# Fitting a nanobody to the loops and helices of a YARHG domain-containing protein

This site on the YARHG domain-containing protein from Methyloligella poses a mixed chemical problem. Acidic side chains, polar loops with exposed backbone, and aromatic and aliphatic residues of a helix all lie close together. A binder has to cover this surface while compensating the polar groups for the water they lose.

Target sequence: MQAYVTTAVAYALLLGTTVLATADMLKYDGMCAMGLASGKTIQTNCNISEEIAGMHYCFGSEEAKAKFMETPEPNIAKAEKFYQSLE

Starting nanobody (VHH) sequence: QVQLVESGGGLVQAGGSLRLSCAASGITSDIIWMAWYRQDPGKQRALVARITYFGYTRYDDSVKGRFTISRDNAKNTVHLQMNSLKPEDTAVYYCNALANEDLAHYWGQGTQVTVSS

Co-folded model of the target and the binder:
């Protein structure tokens, strides 16, 4: 079972089965990273994900993940820029 | 018309608790985030806590373990449970919603929280 980054208070049932992914490791509040790189806000439950350099990235589909992973560094740069503009 | 209505602020002794609530109306699209910000005189508003549609949360370091944000997607409401309050938590607290349709932030009027020593 793949652990998601959650608050320990909100998901106490996860404590006994997996290493909880902390909110500090989850990128973009679980939004689709390829969506963000494309200027879109796509909410996910993080069922489709990838760990890159210790950080957990989520995707709305396998196709979005594959596209993101074709050029991860430029896509991360775009996603970061757009995500910061939402704040 | 978009309206965010806050409640639950007030005066409390240090170590006490308050629960802030905010209801959003007039937003017809999904709400990406609902959040609580605080503002001190002469400063920019600062994020206290934020929660996404699927329940992912983010907290300012100073409130981790004391404050809990929650949201009801069906009612478009957000709550902030504020426990173990300190005088440093004294501020005006603002409800915020980021609407998906226009990517615009909407704000409540603010509610005063005052924590006496």
């Amino acid at each position: 079972m793949q652990a998601y980054v959650t608050t320990a208070v909100a998901y106490a049932l996860l404590l006994g089965t997996t290493v909880l992914a902390t909110a500090d490791m989850l990128k973009y509040d679980g939004m689709c990273a390829m969506g963000l790189a494309s200027g879109k806000t796509i909410q996910t439950n993080c069922n489709i994900s990838e760990e890159i350099a210790g950080m957990h990235y989520c995707f709305g589909s396998e196709e979005a993940k594959a596209k993101f992973m074709e050029t991860p560094e430029p896509n991360i740069a775009k996603a970061e820029k757009f995500y910061q503009s939402l704040e | 018309q978009v309206q965010l209505v806050e409640s639950g602020g007030g005066l409390v002794q240090a170590g006490g608790s308050l629960r802030l609530s905010c209801a959003a109306s007039g937003i017809t699209s999904d709400i990406i985030w609902m959040a609580w910000y605080r503002q001190d005189p002469g400063k920019q508003r600062a994020l206290v806590a934020r929660i996404t549609y699927f329940g992912y949360t983010r907290y300012d370091d100073s409130v981790k373990g004391r404050f809990t944000i929650s949201r009801d997607n069906a009612k478009n409401t957000v709550h902030l449970q504020m426990n173990s309050l300190k005088p440093e938590d004294t501020a005006v607290y603002y409800c915020n919603a980021l609407a998906n349709e226009d990517l615009a932030h909407y704000w409540g009027q603010g509610t005063q929280v005052t924590v006496s020593s």

All structures here, and every gain, loss or lack of change, are computed estimates rather than measurements. Residues are numbered sequentially along each chain, not by an antibody scheme.

In the starting design, the first running best, the binder's CDR2 faces the target loops at L26–G30 and Q43–N45 and reaches target Y83 and E87. CDR1 and CDR3 meet target T41 and the helix around L86, while binder framework residue K64 pairs with target D24.

## The CDR2 aromatics and their neighbours

The mutant F54→K + Y59→L ranks far lower than the starting design. Binder F54, in CDR2, lies against target Q43, T44 and N45, whereas framework Y59 has no lasting contact with the target. The mutant cannot be placed reliably on the site. Losing the ring is a plausible cause, but an indirect effect from the framework cannot be excluded.

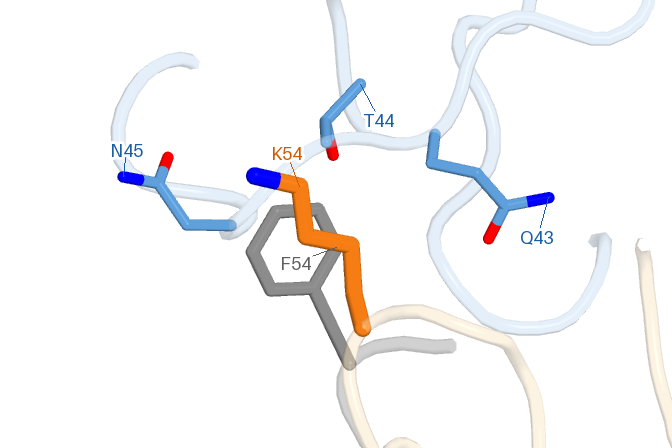
Binder F54→K beside target Q43, T44 and N45, with the old side chain in gray, the new one in orange and target residues in blue. Each close-up shows one of several predicted models, with close polar atoms joined by dashes; the text counts only contacts that most of the models share.

With Y56→K, predicted binding is greatly reduced. The CDR2 tyrosine rests on target L26, D29 and G30 and hydrogen-bonds to the backbone of target N45, while the lysine mutant yields no dependable complex. A positive charge might seem suited to the nearby aspartate, but a thin, flexible chain apparently cannot replace the ring's broad surface.

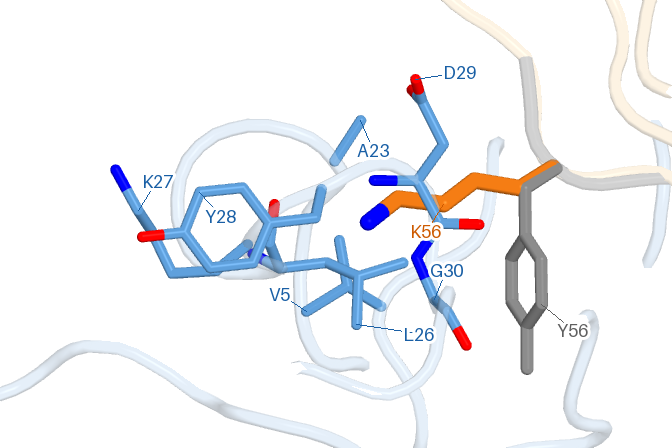
Binder Y56→K, laid onto the earlier design's pose, near target L26, D29 and G30.

Y56→F ranks higher and becomes the running best. Removing the hydroxyl gives up the backbone hydrogen bond, yet the ring keeps its contacts with target L26, D29 and G30 and now also packs against N45 and C46. A buried hydroxyl has to shed water and satisfy a strict geometry, so a plain ring may settle between these loops at less cost.

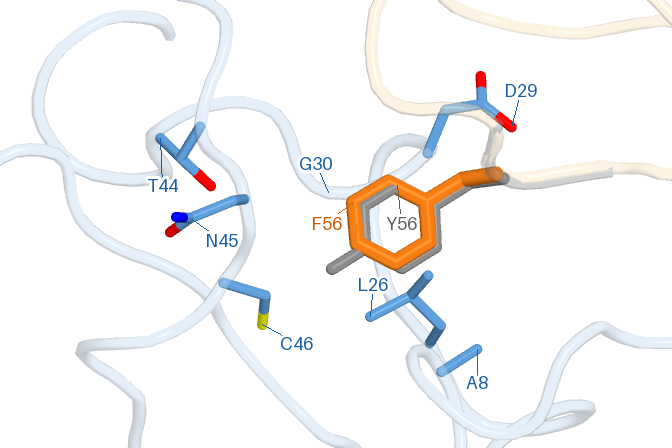
Binder Y56→F among target L26, D29, G30, T44, N45 and C46.

Predicted binding is essentially unchanged by T57→A, and the running best keeps its threonine. Neither side chain at this CDR2 position engages the target consistently. The neighbouring binder R58 loses a salt bridge to target E87 that it makes in the running best, with no evident penalty.

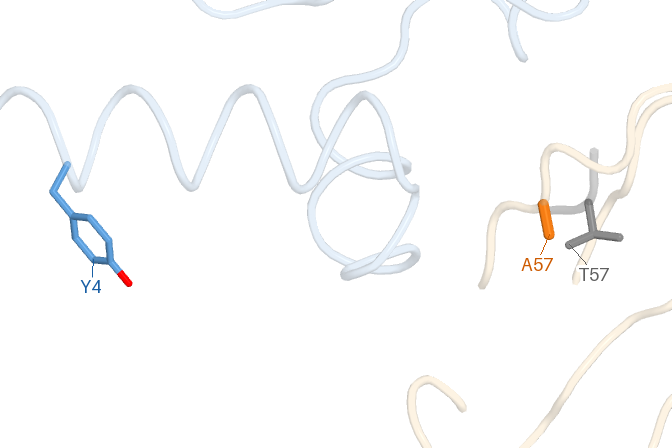
Binder T57→A, shown with target Y4.

F54→H is predicted to diminish binding. Histidine covers the same target residues as phenylalanine, Q43, T44 and N45, and adds a hydrogen bond to the T44 backbone. The contacts alone do not explain the decline, though the more polar ring may cost more to remove from water than the new bond repays.

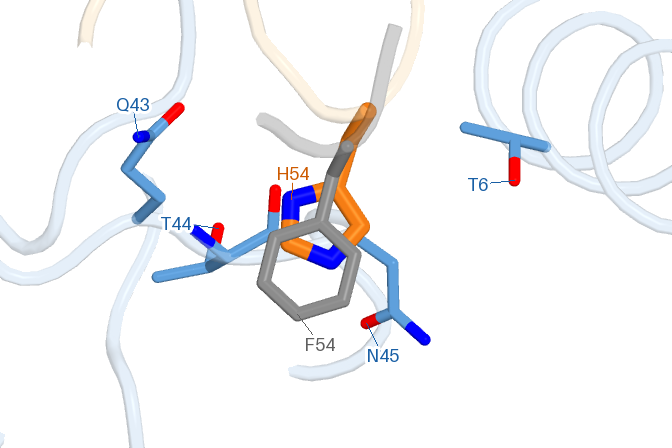
Binder F54→H against target Q43, T44 and N45.

Enlarging the other phenylalanine through F56→W gives a mutant that ranks lower. Tryptophan still reaches target L26, D29 and C46 but loses the packing with G30 and N45. The larger indole probably fits the space between the loops less closely.

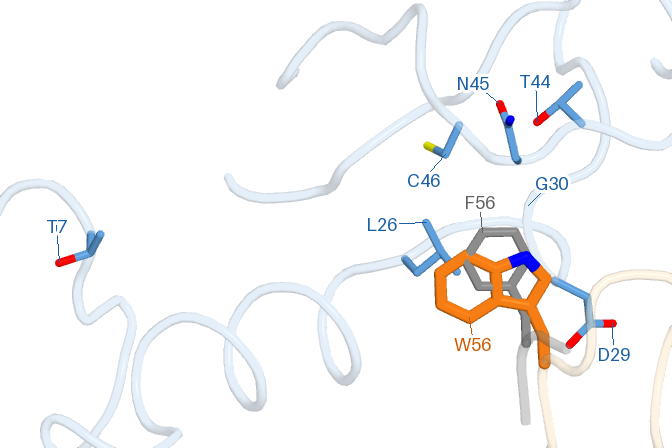
Binder F56→W among target L26, D29, G30, N45 and C46.

## The surface around target D29

R50→N + T57→I ranks far below the running best. Binder R50, in CDR2, forms salt bridges with target D29 and E87 and a hydrogen bond with target Y83, while binder T57 has no regular partner. No convincing bound arrangement emerges for the mutant. A short, neutral asparagine is unlikely to span the acids, although the two substitutions are not separated here.

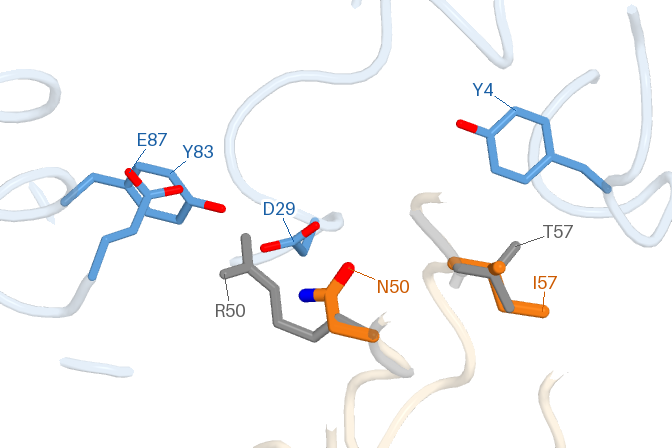
Binder R50→N + T57→I, overlaid on the earlier design's pose, with target Y4, D29, Y83 and E87.

For F54→M + R58→G, predicted binding is sharply reduced. The pair removes the ring lying on target Q43–N45 and a CDR2 arginine that pairs with target D29 and E87 and hydrogen-bonds to Y83. The mutant's position on the target is uncertain. Lost packing, lost charge and a more flexible backbone at the glycine could all contribute.

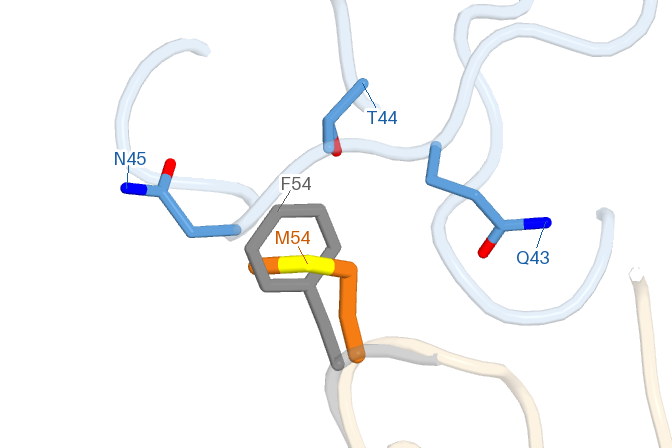
Binder F54→M beside target Q43, T44 and N45.

The combination I32→N + F56→Y ranks far lower. In CDR1, I32 packs against target T41, whereas asparagine hydrogen-bonds to it and leans on target Q43, as binder Y53 now does too. Tyrosine at binder position 56 regains the bond to the target N45 backbone but loses packing with D29 and G30. Both substitutions add polarity where nonpolar groups meet the target, which may be costly, but their shares are unknown.

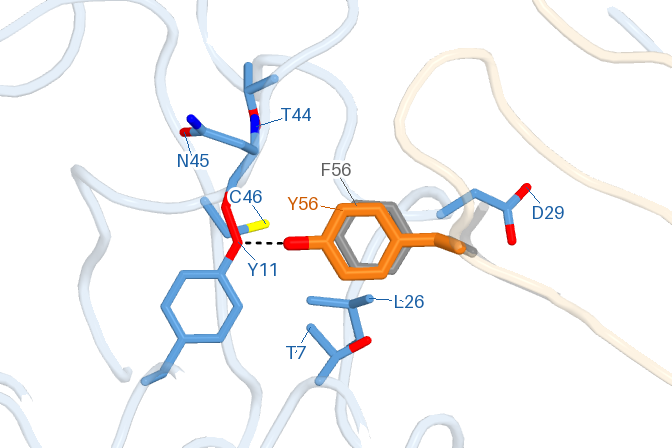
Binder F56→Y near target L26, D29, T44, N45 and C46.

T52→I + R58→Y is predicted to diminish binding severely. In the running best, CDR2 residue T52 sits against target D29, and binder R58 forms a salt bridge with the same aspartate. The mutant has no trustworthy placement from which to read new contacts. Adding hydrocarbon beside a carboxylate while removing a positive partner is a likely mismatch.

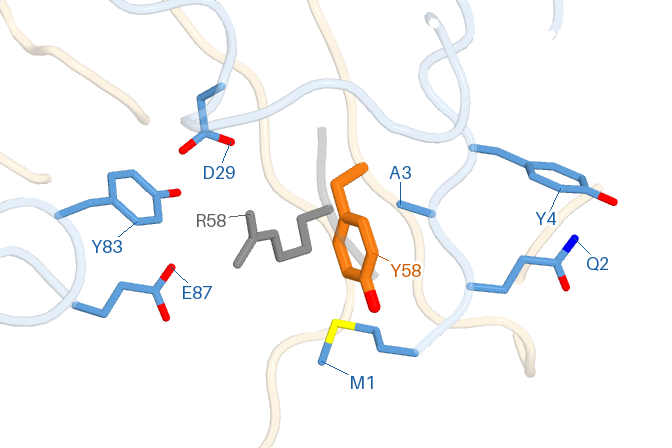
Binder R58→Y with target D29, Y83 and E87.

T52→G leaves predicted binding about the same and is not carried forward. The contact with target D29 disappears with the side chain, the binder shifts on the site, and binder Y53 comes to rest on target Q43. Threonine's packing thus seems dispensable, or else the rearrangement makes up for it.

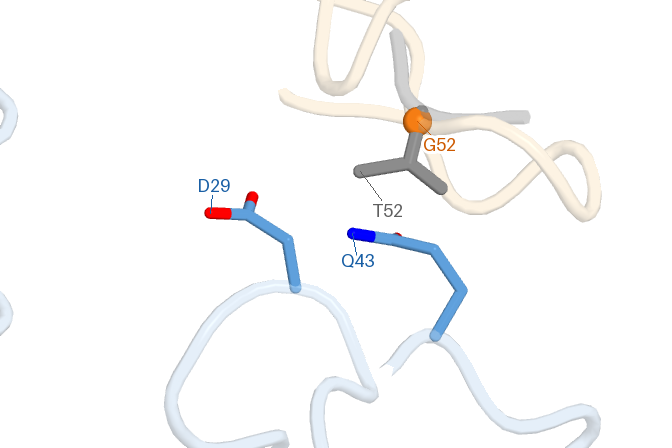
Binder T52→G near target D29 and Q43.

With R50→K, predicted binding is improved, and the running best now carries K50 alongside F56. Lysine preserves the salt bridges to target D29 and E87 and the hydrogen bond to target Y83, while binder R58 loses its own bond to Y83. These contacts do not account for the gain. The compact ammonium group may simply fit among these partners more easily than a broad guanidinium.

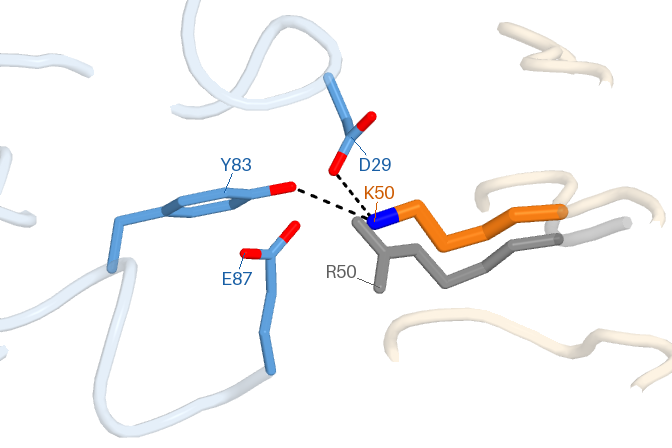
Binder R50→K with target D29, Y83 and E87.

F56→Q ranks far lower than this new running best. Where phenylalanine packs across both target loops, glutamine only grazes L26, D29, T44, N45 and C46. Packing gained elsewhere, by binder I32 on target M31 and binder K50 on target D29, does not compensate. A flexible amide appears unable to fill the space as the ring does.

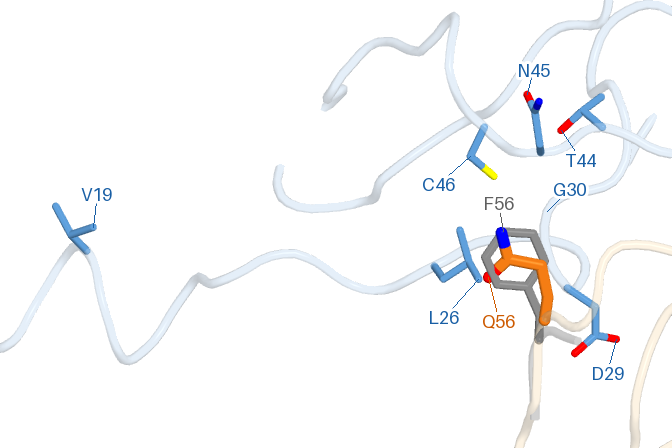
Binder F56→Q among target L26, D29, G30, T44, N45 and C46.

K50→Y + R58→Y brings a large reduction in predicted binding. Both original side chains form salt bridges with target D29 and E87, and with tyrosines in their place the complex is no longer well defined. Tyrosine can donate a hydrogen bond but cannot balance a negative charge, and two rings may also crowd this patch.

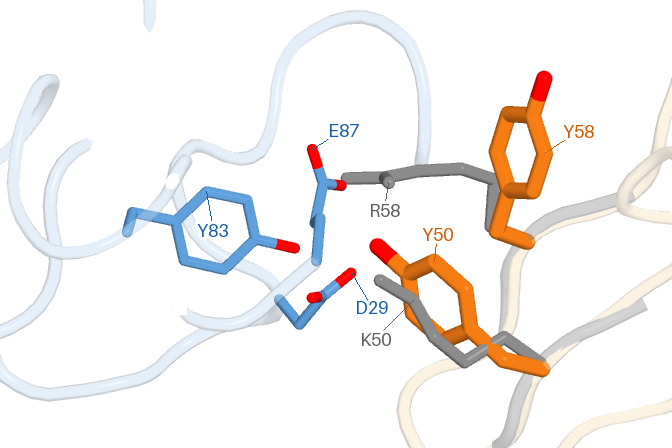
Binder K50→Y + R58→Y, superimposed on the earlier design's pose, with target D29, Y83 and E87.

The single substitution F56→K ranks far lower. The ring's close packing gives way to glancing contact with target D29, N45 and C46, and binder F54 also loses touch with target N45. As with Y56→K, this suggests that lying near D29 is not enough to make a position suitable for positive charge.

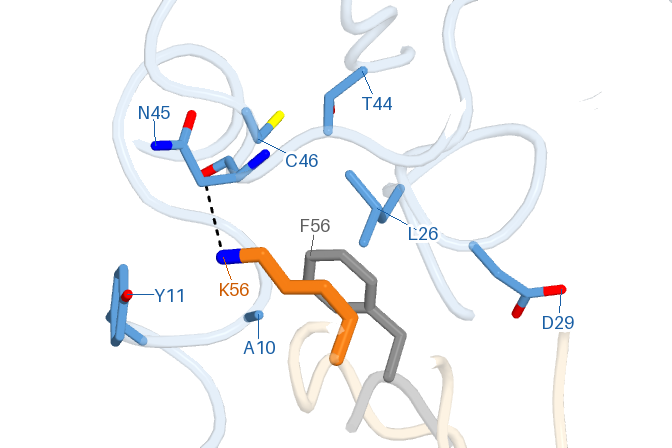
Binder F56→K near target L26, D29, N45 and C46.

## Contacts from CDR3 and CDR2

T52→S + N100→Q is predicted to boost binding, and both substitutions enter the running best. Serine only brushes target D29, where threonine packs against it. In CDR3, glutamine keeps asparagine's hydrogen bond to target T41 and adds one to that residue's backbone, plausibly through its longer reach. Binder I32 also gains packing on target M31, and binder K50 on target D29. Neither substitution is tested alone, so the credit belongs to the pair.

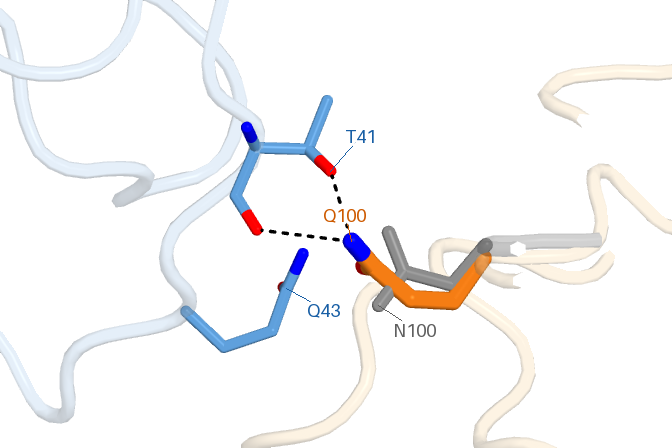
Binder N100→Q beside target T41 and Q43.

Predicted binding is reduced by L103→D. Both leucine and aspartate at this CDR3 position contact L86 in the target helix, and in the mutant binder L98 does so as well. No lost contact explains the result. A carboxylate is probably a poorer neighbour for leucine, especially on a site that already carries negative charge.

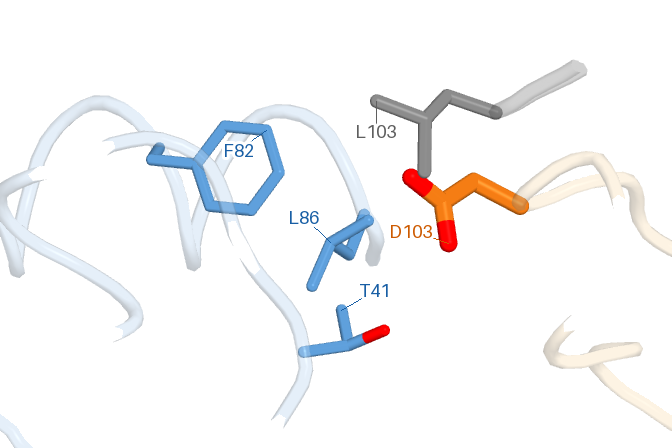
Binder L103→D with target T41, F82 and L86.

F56→Y, this time on its own, ranks lower than the running best. Tyrosine keeps the packing with target L26, D29, G30 and C46 but trades packing on N45 for a hydrogen bond to its backbone. Binder K50 also stops packing against target D29. The result mirrors Y56→F and supports the inference that the hydroxyl costs more here than its bond returns.

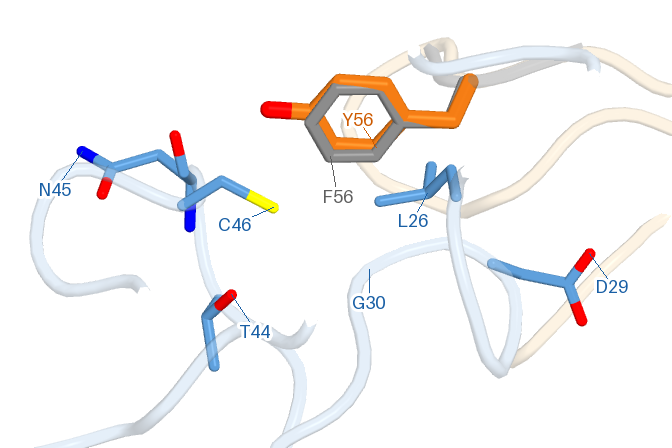
Binder F56→Y among target L26, D29, G30, T44, N45 and C46.

## The whole interface

The best design overall carries R50→K + T52→S + Y56→F + N100→Q. It ranks far higher than the starting design, and its interface is predicted with confidence.

Final nanobody sequence: QVQLVESGGGLVQAGGSLRLSCAASGITSDIIWMAWYRQDPGKQRALVAKISYFGFTRYDDSVKGRFTISRDNAKNTVHLQMNSLKPEDTAVYYCNALAQEDLAHYWGQGTQVTVSS

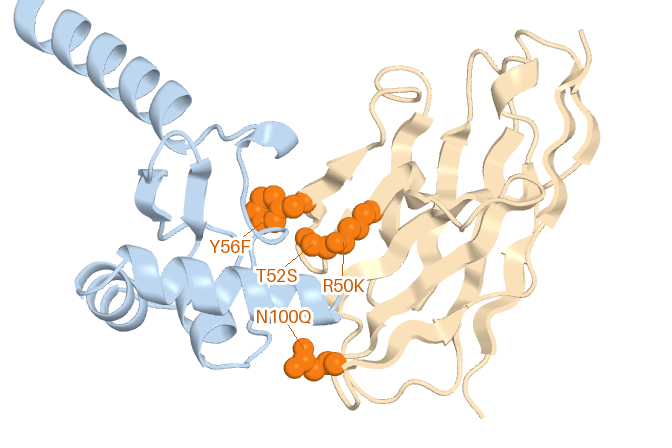
The whole final complex, with the target in pale blue, the binder in pale orange and the side chains that differ from the start as orange spheres.

The predictions favor an interface built around CDR2, with nonpolar rings on the target loops and positive charges at the acids. Binder position 56 does best with phenylalanine, which spans target L26, D29, G30, N45 and C46. Tyrosine and tryptophan rank lower there, and glutamine and lysine far lower. At binder position 54, phenylalanine is preferred to histidine over target Q43–N45. Lysine is preferred to arginine at binder position 50, where it meets target D29, Y83 and E87. Binder R58, paired with target E87 in the final design, seems worth keeping: every mutant that removes the charge at 50 or 58 ranks far lower, although each carries two substitutions.

Around this core, the predictions favor binder S52 together with Q100, which bonds to target T41, and leucine over aspartate at binder position 103, against target L86. Glycine at binder position 52 and alanine at 57 are tolerated. The modelled interface also includes binder I32 on target M31 and T41, and binder W33 on target Y83, L86 and E87, though neither is tested alone. The changes to avoid, by these predictions, are removing the positive partners of the target's acids, placing charge at packing positions, and making the rings at 54 and 56 more polar for the sake of an extra hydrogen bond.